Nanobody substitutions against a DUF424 family protein

The target was a DUF424 family protein from a Candidatus Woesearchaeota archaeon.

Target sequence: MRCVRSKTSCKIIYIIKIYARLLSHTMMIVKIHKCPDGRKVIAVCDPDVLGKKFEKGELQLDLTTDFYKGEEKDKDELLAEIRKGSCNVNIAGKKSVAFFVESKIIEEDNIIEVDGVPHAQAVIIMDD

Starting nanobody, numbered sequentially rather than by an antibody scheme: EVQLVESGGGLVQAGGSLRLSCVASGITKLTVNMAWYRQPPGNERDWVATINYNRPLYADSVKGRFTVSRDNAKNTLYLQMNSLEPEDTATYYCWDQQRLIWGQGTLVTVSS

The two are predicted to dock like this:
């Protein structure tokens, strides 16, 4: 925490740091699917879209299945899991997709929208 | 009730091509996420390709040779396999990722 020459400036900087930490603690629902080849598929979604179906034409985004039904993880826990090895990520929901864009794991042109719900997939390759 | 049935496998010489199909039944709509996996004889099942709506992703070993596509009106996923090599010999499986449903597989044998 950096304190400047006045109490108000110190409070503003402290509030900004608290706000940044609150953003870093956004909870996502994370399910890890281990494939027989050792590769993982990591499903990530927002809590408020879990258990719902969304439709786009003749296709659907279906979050009612066990594919997305995982455990709450914060940003740091999720990144730690991603860093363990190469994986495919499957992401649904405004907050979860925004996190992956902010982390530079996906780009905005990789995002589709299904009935107002953003959704993306990416391949993450780790050199281990 | 929901079933995925692969077809189009067979014996082909190296350098040849095959097109695999995966037809979904017992559902009215495919999900946006479908995938192809393959299991070489005596080995574990490997990822081949994923399609997210109309955006494909490929394993490095097949990139440039294989093309995944879909026909949503027919509830069908395709895998076009070109420039086949003996290392592509495997049983190929279709996966509805979000429903966690696998097909029963179609065997592809590539002879040298």
């Amino acid at each position: 925490m950096r304190c400047v020459r006045s109490k108000t400036s110190c409070k503003i900087i402290y509030i900004i740091k608290i706000y940044a930490r609150l953003l870093s603690h956004t909870m996502m629902i994370v399910k890890i699917h281990k494939c027989p080849d050792g590769r993982k598929v990591i499903a990530v979604c927002d809590p408020d879209v879990l258990g719902k179906k969304f439709e786009k034409g003749e296709l659907q985004l279906d979050l009612t299945t066990d594919f997305y039904k995982g455990e709450e993880k914060d940003k740091d826990e999720l990144l730690a899991e991603i860093r363990k090895g190469s994986c495919n990520v499957n992401i649904a929901g405004k907050k979860s997709v925004a996190f992956f864009v902010e982390s530079k794991i996906i780009e905005e042109d990789n995002i589709i929208e299904v009935d107002g719900v953003p959704h993306a997939q990416a391949v993450i390759i780790m050199d281990d | 009730e929901v079933q995925l049935v692969e077809s189009g496998g067979g014996l082909v010489q190296a350098g040849g091509s095959l097109r695999l199909s995966c037809v979904a039944s017992g559902i009215t709509k495919l999900t946006v996420n479908m995938a192809w996996y393959r299991q070489p004889p005596g080995n574990e099942r490997d990822w081949v390709a994923t399609i997210n709506y109309n955006r494909p992703l490929y394993a490095d070993s097949v990139k440039g040779r294989f093309t995944v596509s879909r026909d949503n009106a027919k509830n069908t996923l395709y895998l076009q396999m070109n420039s086949l090599e003996p290392e592509d010999t495997a049983t190929y499986y279709c996966w509805d990722q979000q429903r966690l449903i696998w097909g029963q597989g179609t065997l592809v044998t590539v002879s040298s």

Every structure and binding effect described here was predicted by computer, not measured.

The first mutant changed N to G at position 52 and R to V at position 55, both in CDR2. N52 had hydrogen-bonded to target H119 and rested against Q121, while R55 had bonded to the target's D109 backbone and leaned on N110. Under this mutant, interaction with the target was predicted to be strongly disfavoured. No reliable bound arrangement emerged. Both side chains lost their hydrogen-bonding groups, a plausible cause, though their effects could not be separated.

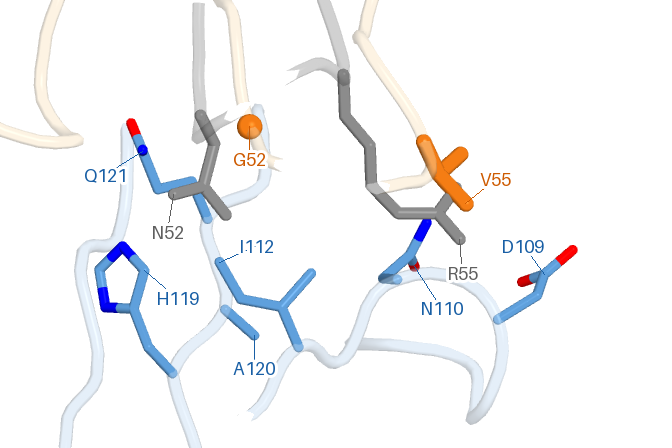
R to V at position 55 and N to G at position 52 near target D109, N110, H119 and Q121, with old side chains gray, new ones orange and target residues blue. Each close-up shows one of several predicted models, with close polar atoms joined by dashes; the description keeps to bonds found in a majority of the models.

The next mutant changed Y to D at position 53 and L to M at position 57 in CDR2, and W to M at position 95 in CDR3. Y53 had lain against target K56, L59 and I112, L57 had covered target Q121 to V123, and W95 had grazed target V41. When these were introduced into the starting design, still the incumbent, predicted binding was weakened. M57 kept the leucine's partners, M95 made no lasting contact, and D53 reached only target L59. A short, charged side chain probably suited that greasy patch poorly.

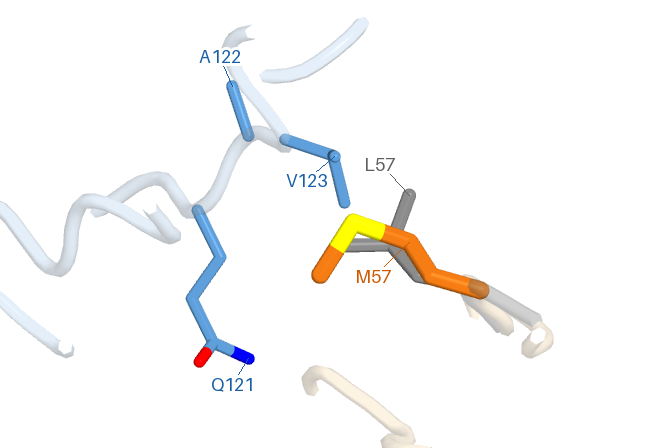
L to M at position 57 beside target Q121, A122 and V123.

Another mutant combined K to Y at position 29 in CDR1, N to E at position 52 and R to L at position 55. K29 had formed a salt bridge with target E55, bonded to the G57 backbone and lain along E58 to Q60, while the other two had engaged the target around H119 and N110. In the modelling, this binder fell far short of the incumbent. It could not be placed with confidence. Removing two positive charges and adding a negative one may have hurt at a site bordered by acidic residues.

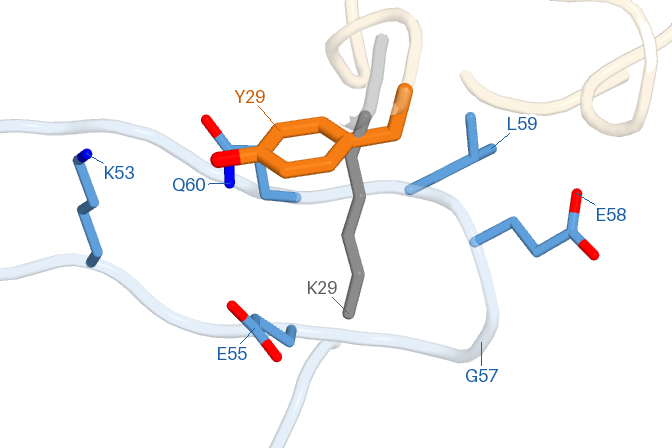
K to Y at position 29 near target E55 and G57 to Q60, with the mutant laid onto the earlier design's pose.

Next came K to S at position 29, Y to W at position 53 and Q to S at position 98. K29 had paired with target E55 and Y53 had covered target L59 and I112. Q98, in CDR3, had touched target L61 and hydrogen-bonded with D62, T65 and Y68. Interaction was expected to be heavily disfavoured under this mutant. Its binding mode was uncertain. The serines were probably too short to replace the old polar contacts, although the bulkier tryptophan could also have contributed.

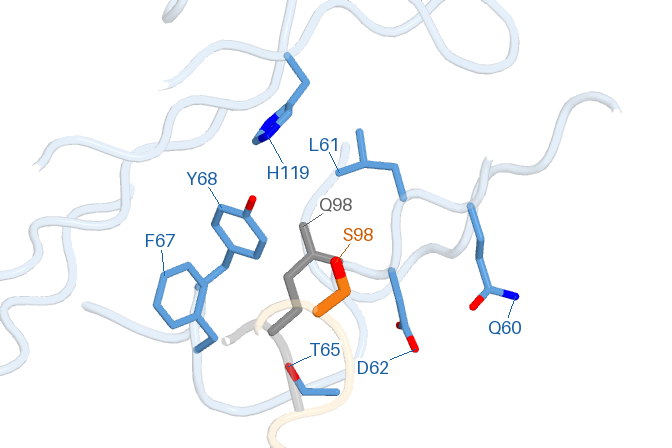
Q to S at position 98 near target L61, D62, T65 and Y68.

The following mutant changed N to I at position 33 in CDR1 and N to Y at position 52. Both asparagines had hydrogen-bonded to target H119, and N33 also to target N90. With the pair introduced, predicted binding improved, and this became the incumbent. I33 settled against target Q121. Y52 spread over target I112, H119, A120 and Q121, keeping a bond to H119 and adding bonds to the backbone of H119 and A120. Broader coverage of this strand probably helped, but neither substitution could be credited alone.

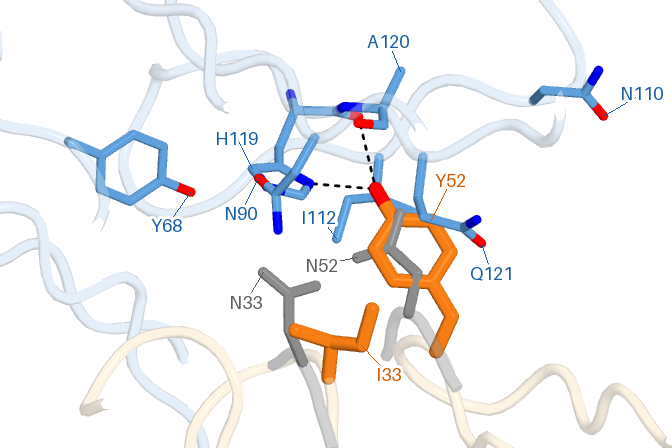
N to Y at position 52 and N to I at position 33 near target N90, I112 and H119 to Q121.

V to I at position 32 in CDR1 was then paired with Y back to N at position 52. V32 had shared a backbone hydrogen bond with target Q60 and touched I112, and Y52 had covered the target's H119 strand. The computed binder badly underperformed the incumbent. No dependable complex was found. The smaller asparagine may have been inadequate once N33 was gone, or the isoleucine may have crowded the loop.

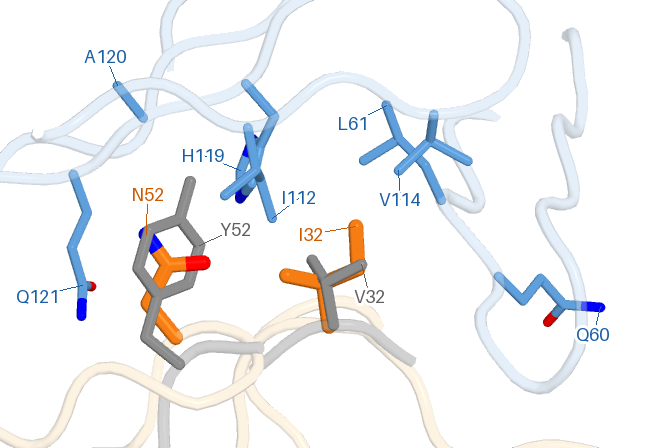
Y to N at position 52 and V to I at position 32 near target Q60, I112 and H119 to Q121.

The next mutant changed T to S at position 31 in CDR1 and Y to L at position 53. T31 had only brushed target L59, Q60 and D62, while Y53 had rested on target L59 and I112. Predicted interaction was essentially unaffected, and the incumbent was kept. S31 stayed peripheral and L53 retained both of the tyrosine's partners. At this stage, position 53 appeared to need hydrophobic contact more than the ring itself.

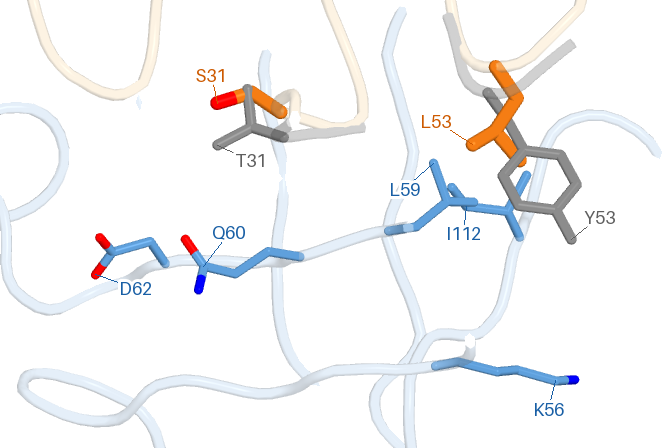
Y to L at position 53 and T to S at position 31 near target L59, Q60 and I112.

I to P at position 33 was tested alone, where the isoleucine had touched target Q121. When it was introduced, modelled binding improved, and the proline was carried forward. P33 touched the same residue, but the binder shifted. Its K29 left target E55 for a salt bridge with D62 and a hydrogen bond to Q60, and its L30 met target L59. Proline restricts the backbone, so it may have held CDR1 in a more suitable shape.

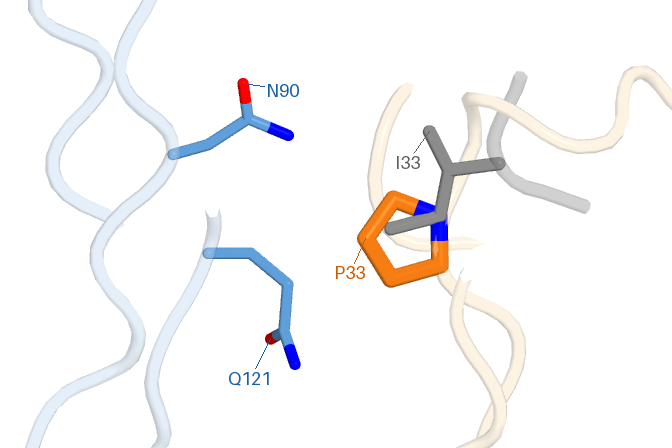
I to P at position 33 near target N90 and Q121.

Y to L at position 52 followed, replacing the ring that had spanned target I112 and H119 to Q121. This binder was predicted to perform far below the incumbent. L52 touched only target Q121 and made none of the tyrosine's hydrogen bonds, and the binder's K29 lost its bonds to target Q60 and D62. With these neighbours, leucine apparently could not cover enough of the strand.

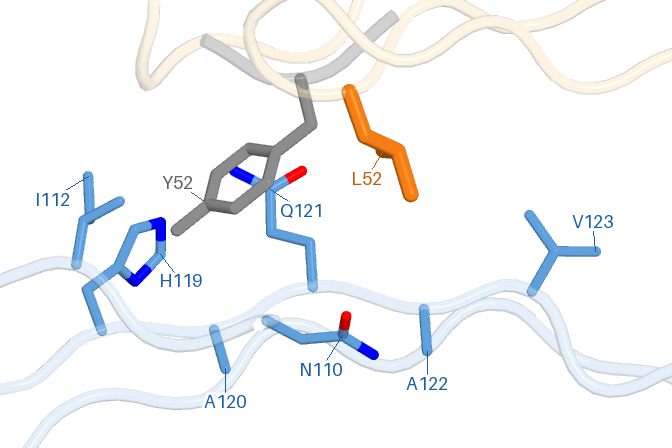
Y to L at position 52 near target I112 and H119 to Q121.

Y to G at position 52 was next combined with R to K at position 55. Y52 had bonded to target H119 and A120, and R55 now lay on target N110, bonding to its backbone. Under this mutant, the computed interaction was sharply disfavoured. G52 scarcely reached target Q121 and K55 had no stable partner, although the binder's N54 took over contact with N110. Glycine probably left the strand uncovered, and keeping the positive charge did not preserve the arginine's contacts.

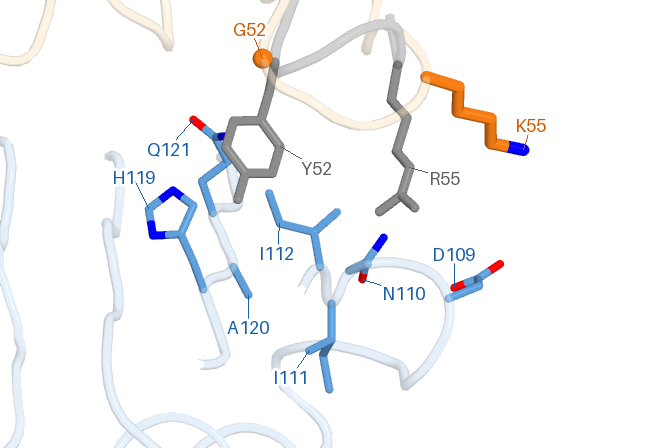
Y to G at position 52 and R to K at position 55 near target N110 and H119 to Q121.

Another mutant changed R to M at position 55 and W to Q at position 95. R55 had held target N110, and W95 by now rested on target V41 and N88. With both introduced, predicted binding was greatly weakened. The nanobody docked differently, with M55 against target C35 and R39 to V41, and Q95 just reaching target Q60. Losing contacts at two separate parts of the site may have let it reorient.

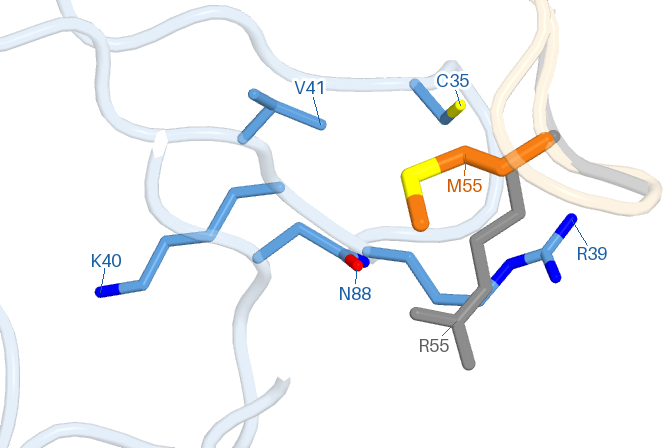
R to M at position 55 near target C35 and R39 to V41, with the old binder laid onto the new pose.

Y to Q at position 53 was assessed alone, at the contact with target L59 and I112. The modelled binder trailed the incumbent by a wide margin. It had no trustworthy placement on the target. Since leucine had been tolerated here earlier, the likely problem was a polar amide facing two hydrophobic side chains.

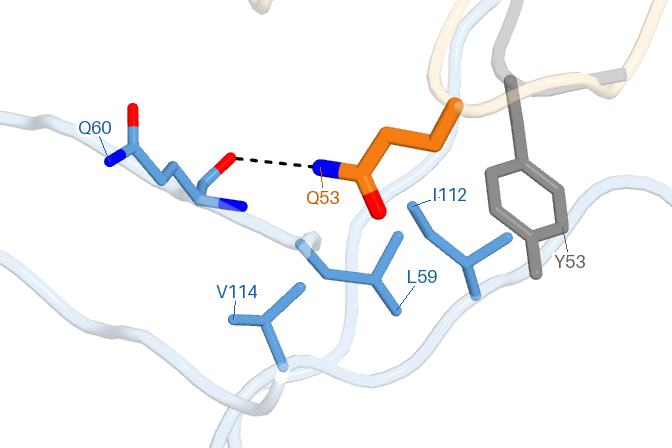
Y to Q at position 53 near target L59, I112 and V114.

Y to R at position 52 again replaced the tyrosine lying over target I112 and H119 to Q121. Interaction was predicted to be much less favourable. R52 touched the same residues and bonded to target N110 and the H119 backbone, but the binder's R55 lost N110 and its K29 lost the salt bridge to target D62. The new arginine may have displaced its like-charged neighbour while placing a charge on a partly nonpolar surface.

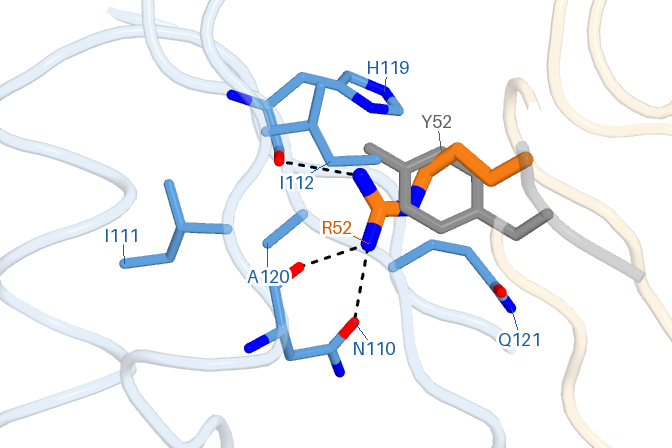
Y to R at position 52 near target N110, I112 and H119 to Q121.

The next mutant combined V to P at position 32, Y to L at position 52 and L to I at position 57. V32 no longer had a consistent target contact, Y52 had bonded to the target's H119 strand, and L57 had only skimmed target Q121 and V123. When these were introduced, predicted binding improved greatly, and all three entered the incumbent. P32 met target H119, L52 covered H119 to Q121, and I57 sat on V123. The binder's T50 also gained target Q121, and its Y53 gained target V114 and a bond to the Q60 backbone. Because leucine at 52 had been costly alone, the gain evidently depended on its companions. Adjacent prolines may have shaped CDR1 so that CDR2 fitted more closely, but their role was not isolated.

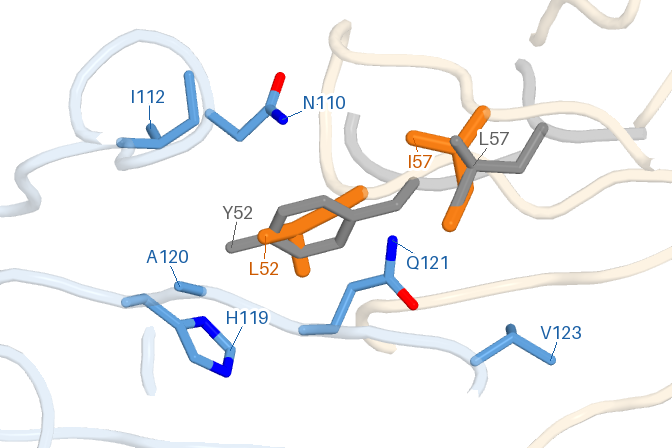
Y to L at position 52 and L to I at position 57 near target H119 to Q121 and V123.

Three CDR2 substitutions followed: T to D at position 50, Y to R at position 53 and I to S at position 57. T50 had touched target Q121 and I57 target V123. Y53 had nestled among target L59, I112, V114 and H119, bonding to H119 and the Q60 backbone. This binder was computed to underperform the incumbent severely. No convincing complex formed. Each substitution made a packing residue charged or polar, which probably undermined the hydrophobic contact.

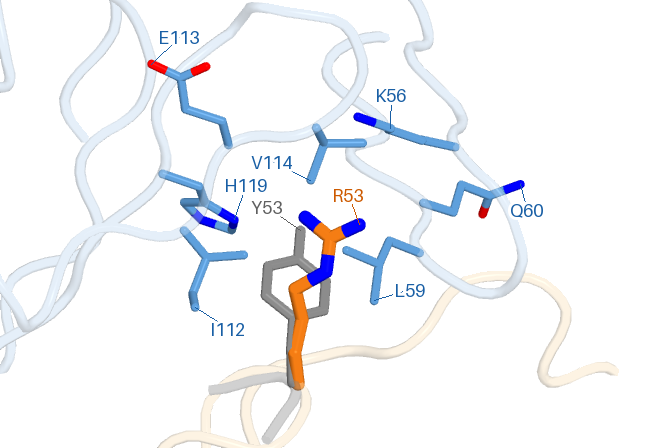
Y to R at position 53 near target L59, I112, V114 and H119, with the mutant laid onto the earlier design's pose.

Y to N at position 53 was then joined by R to K at position 55 and I to Y at position 57. Y53 had occupied the target's L59 patch, R55 had bonded to target N110 and the D109 backbone, and I57 had covered target V123. Under this mutant, modelled interaction was strongly disfavoured. The binding mode was unresolved. An amide at 53 resembled the earlier glutamine and may have been enough to explain this, although the other substitutions could have contributed.

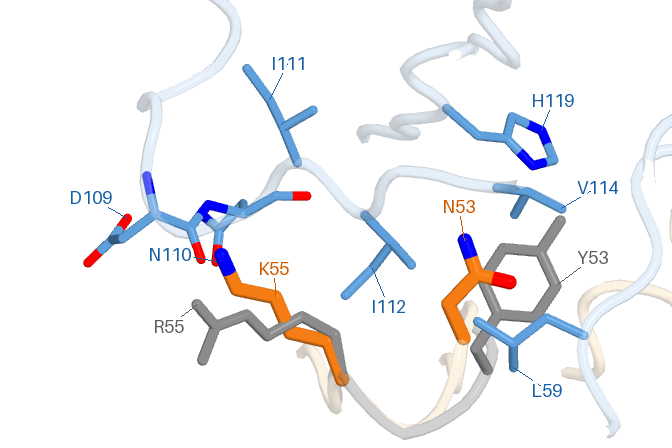
Y to N at position 53 and R to K at position 55 near target L59, D109, N110 and I112, with the mutant laid onto the earlier design's pose.

Another mutant changed Y to I at position 53 and N to S at position 54. Y53 had bridged target L59 and H119, whereas N54 had only grazed target I112. With these introduced, predicted binding was much weaker. I53 kept target I112 and gained Q121 but lost L59, V114 and H119, and S54 met target N110. The binder's P32 also left target H119. Hydrophobicity alone seemed insufficient here, perhaps because branched isoleucine lacked the tyrosine's reach and hydroxyl.

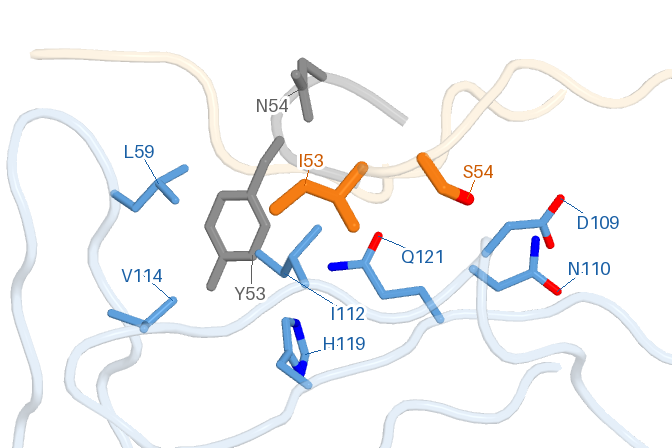
Y to I at position 53 and N to S at position 54 near target L59, N110, I112 and Q121.

P to R at position 33 was assessed alone, where proline had rested against target Q121. In the prediction, the binder fell well behind the incumbent, by a large margin. It could not be docked reliably. A long, charged side chain may have been hard to accommodate where compact, uncharged ones had fitted, and the proline's backbone restraint was lost too.

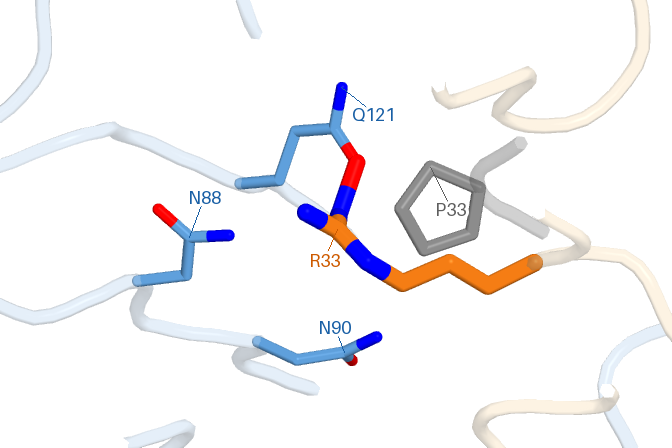
P to R at position 33 near target N88, N90 and Q121.

L to K at position 52 was paired with Y to R at position 53. L52 had covered target H119 to Q121, and Y53 the neighbouring target L59, I112 and V114. Interaction was expected to be heavily disfavoured under this mutant. No credible pose resulted. Two adjacent positive charges were probably costly to bury, in line with earlier mutants carrying a charge at either position.

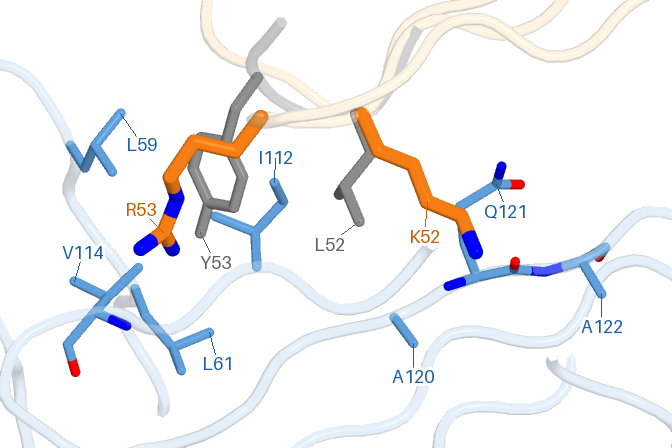
Y to R at position 53 and L to K at position 52 near target L59, I112, V114 and Q121, with the mutant laid onto the earlier design's pose.

The best design overall carried V to P at position 32, N to P at position 33, N to L at position 52 and L to I at position 57. It was predicted to bind far better than the starting nanobody, with a confidently modelled interface.

Final sequence: EVQLVESGGGLVQAGGSLRLSCVASGITKLTPPMAWYRQPPGNERDWVATILYNRPIYADSVKGRFTVSRDNAKNTLYLQMNSLEPEDTATYYCWDQQRLIWGQGTLVTVSS

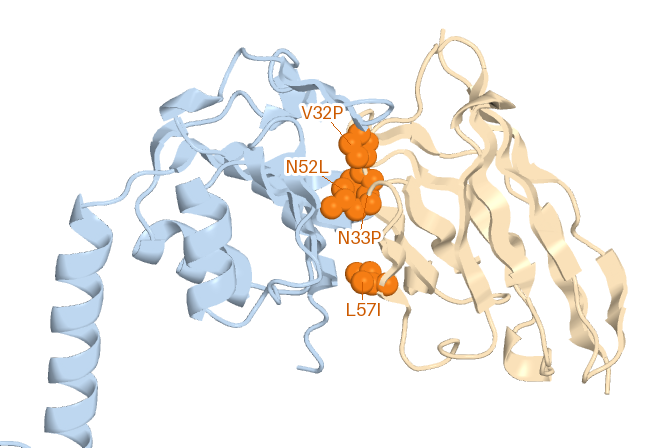
The final complex, with the target pale blue, the binder pale orange and side chains that differ from the start as orange spheres.

The predictions favoured close, largely nonpolar coverage of the target strand from H119 to V123, supplied by the binder's P32, P33, T50, L52 and I57. Position 52 depended on context: tyrosine was preferred beside V32 and L57, while leucine served in the presence of P32 and I57. Position 53 favoured a hydrophobic side chain able to reach target L59 and I112, with tyrosine also engaging V114, H119 and the Q60 backbone in the best design. Around this core, the binder's R55 bonded to target D109 and N110, W95 covered target V41 and N88, and Q98 touched target F67. Every mutant replacing one of those three fared worse, though always with other substitutions present. The predictions argued against charge at binder positions 33, 52 and 53, glycine at 52 and polar amides at 53, and against dismissing a substitution after seeing it with only one set of neighbours.